User: What surface does this 81-residue minibinder cover on its target, a rhodanese domain-containing protein from Bacteroidota?

Target: MKKGALLLLLIVFLNAKNTSAQLPKTKVDFDGYETLLKLVKLHRKTRLVNLDVFLKLSKQTGTIILDTRSGEMYDRKHIAGAVHLDFSDFTQDNLAGIIPSANTRVLIYCNNNIEGDPEHFPANNIRFKNVRGKTSPYALALNIPTYIGLYGYGYTNVFELAELINDSDGRLRYEGTDVNPNEPSITGAVIMTKR

Starting binder: SSEEDEREEREALEQVIEDLRGAIELFERWIEVSRERAASGDPDSEDAKLAEWEAYLRFESALHRLILAILQYLRARAAAQ

Model: The binder's second helix lies across a patch of helices, strands and loops that mixes hydrophobic, polar and charged side chains. All structures and binding effects here are computed, and would take experiments to confirm.

User: In what direction, if any, does the binder mutation Ser61Glu move binding?

Model: Sharply downward, by prediction. Ser61 packs against target Thr156 and Asn157, hydrogen-bonding to both backbones and to the threonine side chain. With glutamate, no reliable bound arrangement emerges, probably because a long, charged group cannot fit so close to that loop.

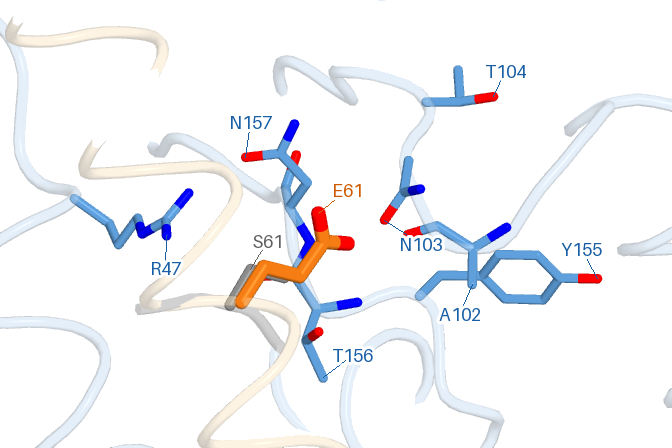
Ser61Glu overlaid on the parent's pose near target Thr156 and Asn157, with the old side chain gray, the new orange and target residues blue. These views use one predicted model apiece and draw its polar contacts as dashes; a bond that most other predictions lack is treated as absent in the text.

User: Briefly: Ile67Glu and binding?

Model: It greatly impairs predicted binding. Ile67 only grazes target Leu39, yet the glutamate design has no dependable placement. So light a contact hardly explains the loss, though a charge beside hydrophobic surface may be costly.

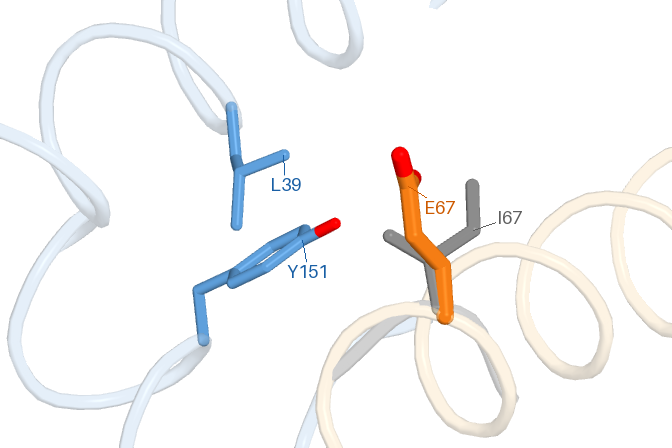
Ile67Glu with target Leu39 and Tyr151.

User: Does the His64Tyr design hold on as well as the parent?

Model: No, it is predicted to hold less well. His64 rests against target His43 and Tyr151 and hydrogen-bonds to the latter. Tyrosine leaves the pose uncertain; its larger ring may be unable to reproduce that geometry.

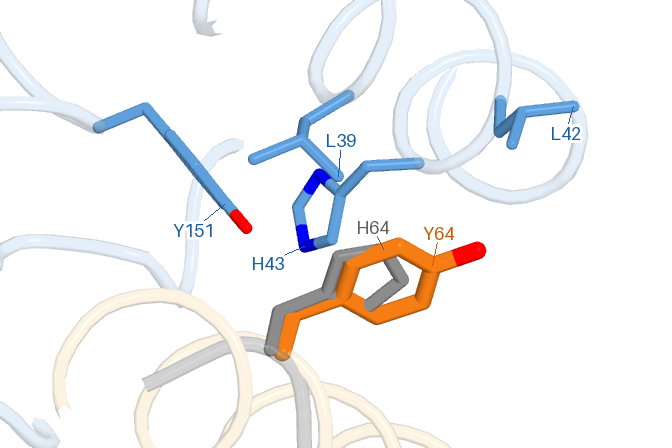
His64Tyr with target Leu39, Leu42, His43 and Tyr151.

User: My colleague thinks Glu60Lys binds more poorly than the parent. Is that true?

Model: Yes, far more poorly in the predictions. Glu60 hydrogen-bonds to target Thr46 and forms a salt bridge with target Arg47. Lysine presumably turns that attraction into repulsion, and no convincing complex results.

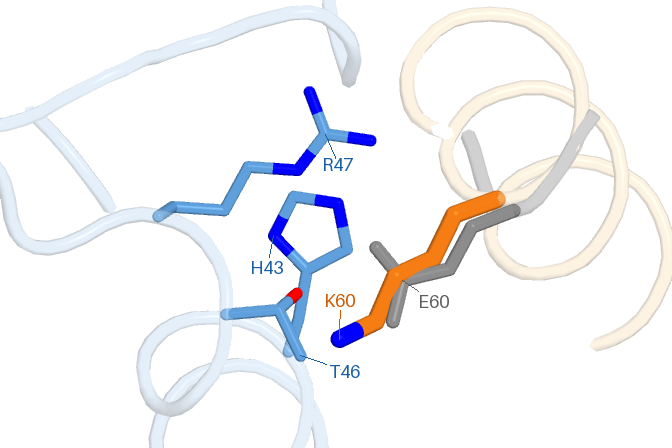
Glu60Lys overlaid on the parent's pose near target His43, Thr46 and Arg47.

User: Explain what Ser61Thr does to binding.

Model: It severely impairs modelled binding. Threonine keeps a hydroxyl like the one serine offers the target loop, but the binder finds no clear seat. The added methyl branch likely crowds the site.

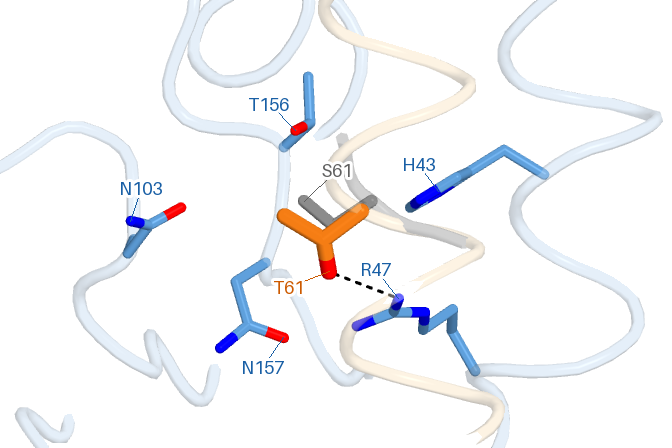
Ser61Thr with target Arg47, Thr156 and Asn157.

User: Is the Ser61Asn design a weaker or stronger partner?

Model: Weaker, the predictions suggest. Asparagine can form hydrogen bonds, yet its pose is also unresolved. All three replacements are larger than serine, which points to limited room. The starting design remains the parent.

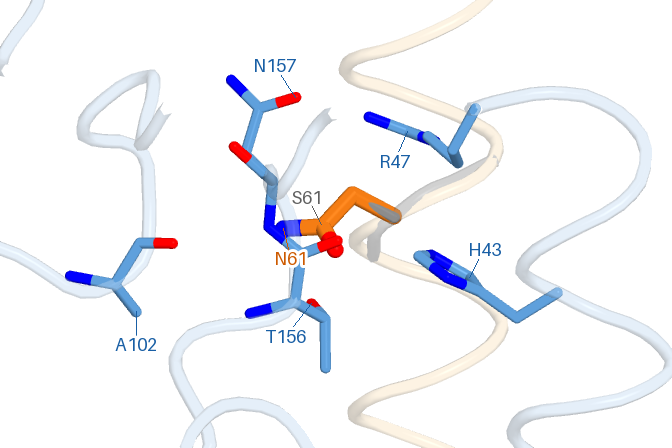
Ser61Asn overlaid on the parent's pose near target Arg47, Thr156 and Asn157.

User: Which way, if any, does Leu50Phe move binding?

Model: Upward, as computed, and this design becomes the parent. Leucine packs against target Lys56, while phenylalanine also reaches target Leu57 and Gln60. The broad ring probably buries more of their nonpolar surface.

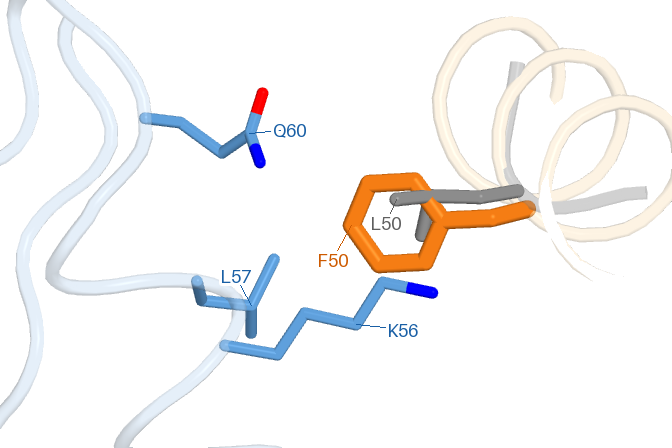
Leu50Phe with target Lys56, Leu57 and Gln60.

User: Briefly: Arg58Asp and binding?

Model: It improves predicted binding and is carried forward. Arg58 puts a positive charge near target Arg105; aspartate instead forms a salt bridge with it and hydrogen-bonds to target Asn157. Replacing repulsion with attraction is the likely benefit. Nearby, binder Glu54 gains packing against target Leu57, Gln60 and Arg105, while binder Phe50 and Ser61 lose packing against target Gln60 and Thr156, respectively.

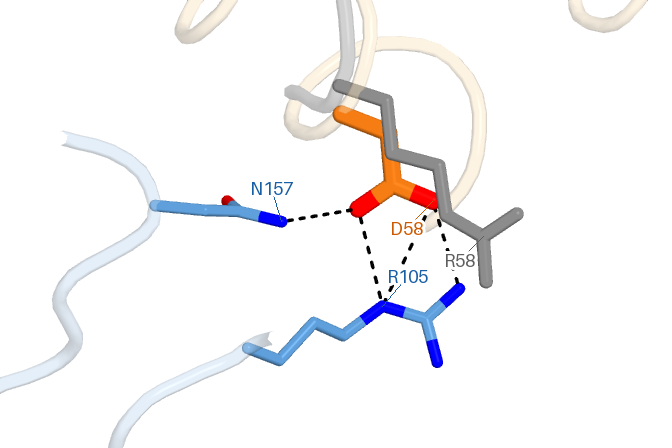
Arg58Asp with target Arg105 and Asn157.

User: Does Asp47Glu hold onto the target as well as the parent?

Model: Yes, about as well by prediction, and the parent keeps Asp47. Aspartate forms a salt bridge with target Lys56, whereas glutamate makes no lasting contact. That bridge seems to contribute little.

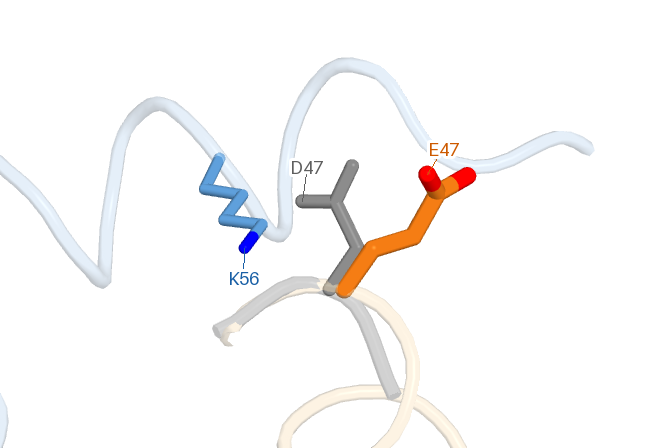
Asp47Glu with target Lys56.

User: My colleague expects Asp58Lys to bind more poorly than the parent. Your opinion?

Model: The predictions agree. Lysine gives up the salt bridge and hydrogen bond and returns a positive charge to the vicinity of target Arg105. Packing elsewhere is both gained and lost, apparently without compensating.

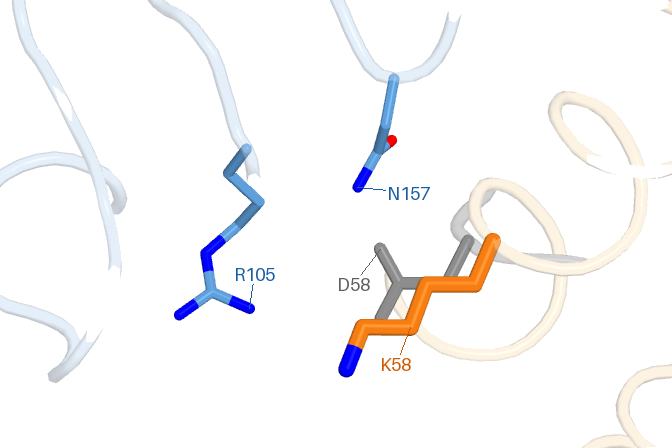
Asp58Lys with target Arg105 and Asn157.

User: Explain what Glu54Leu does to binding.

Model: It enhances computed binding, giving a new parent. Glu54 packs against target Leu57, Gln60 and Arg105, with a salt bridge to the arginine. Leucine keeps only the packing with Leu57 and Arg105, so a nonpolar side chain plausibly suits this spot better than a partly buried charge. Binder Phe50 also regains target Gln60, while binder Arg65 loses a hydrogen bond to target Thr156.

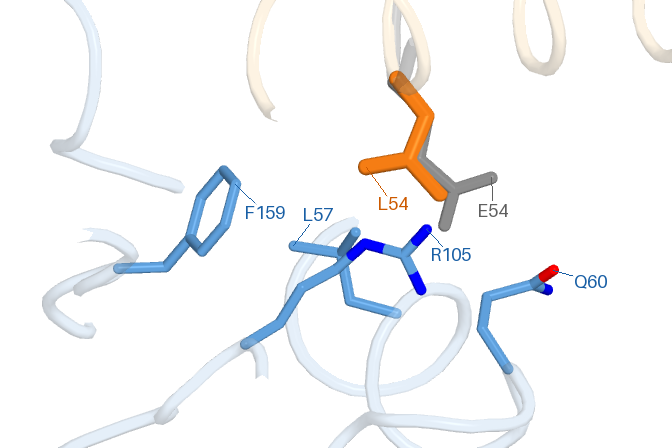
Glu54Leu with target Leu57, Gln60, Arg105 and Phe159.

User: Is the Asp58Glu design a weaker or stronger partner?

Model: Weaker, it appears from the modelling. Glutamate retains the salt bridge with target Arg105 but loses the hydrogen bond to target Asn157, and packing shifts elsewhere. Length seems to matter as well as charge.

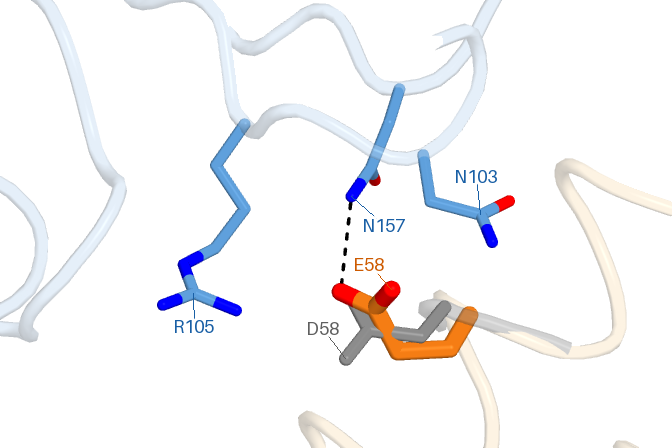
Asp58Glu with target Asn103, Arg105 and Asn157.

User: In what direction, if any, does Arg65Ser move binding?

Model: Downward, by prediction. Arg65 lies against target Ala102, Gly154 and Thr156 and hydrogen-bonds to the glycine's backbone. Serine hydrogen-bonds to Thr156 instead, but is probably too short to cover those loops.

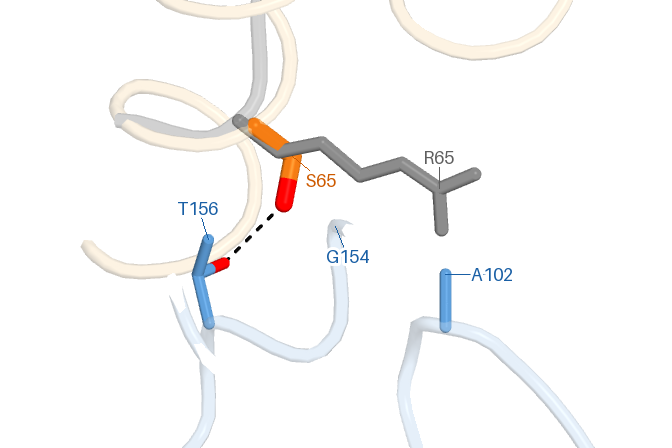
Arg65Ser with target Ala102, Gly154 and Thr156.

User: Briefly: Asp58Ser and binding?

Model: It impairs expected binding. Serine merely brushes target Arg105 and Asn157, without aspartate's salt bridge or hydrogen bond. Among other shifts, binder Leu54 loses contact with target Leu57. Simply avoiding positive charge at position 58 seems insufficient to match aspartate.

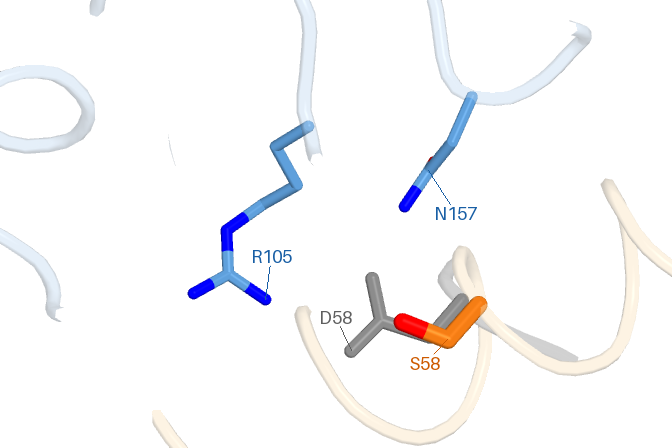
Asp58Ser with target Arg105 and Asn157.

User: Does Phe50Gln hold on as well as the parent?

Model: No, its predicted hold is weaker. Glutamine packs against and hydrogen-bonds to target Lys56, but loses the ring's contacts with target Leu57 and Gln60. Broad packing appears to be worth more here than the hydrogen bond.

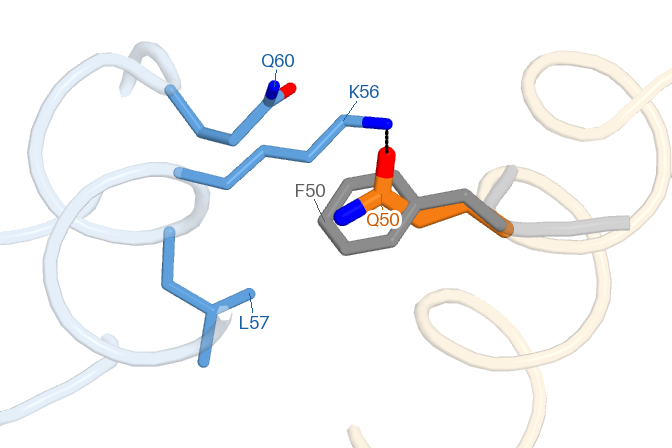
Phe50Gln with target Lys56, Leu57 and Gln60.

User: Which design comes out best overall?

Model: The one combining Leu50Phe, Glu54Leu and Arg58Asp. It is predicted to bind far better than the start, with a confidently modelled interface.

Its sequence: SSEEDEREEREALEQVIEDLRGAIELFERWIEVSRERAASGDPDSEDAKFAEWLAYLDFESALHRLILAILQYLRARAAAQ

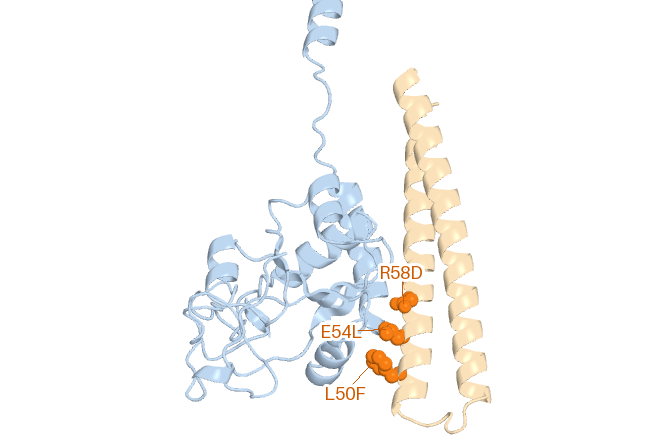
The whole final complex, with the target pale blue, the binder pale orange and side chains that differ from the start as orange spheres.

User: What does this target want from a binder?

Model: The predictions favor a helix with an aromatic ring at position 50 and a hydrophobic side chain at 54, both against target Leu57. They favor acids facing the target's arginines: glutamate at 60 for Arg47, and the shorter aspartate at 58 for Arg105 and nearby Asn157. Further along the binder, they prefer small Ser61 against the target loop, His64 bonded to target Tyr151, and long Arg65 for coverage. Position 47 tolerates either acid.

In the binder, they argue against positive charge at 58 or 60, larger residues at 61, tyrosine at 64, glutamate at 67, and trading broad packing at 50 or 65 for a hydrogen bond.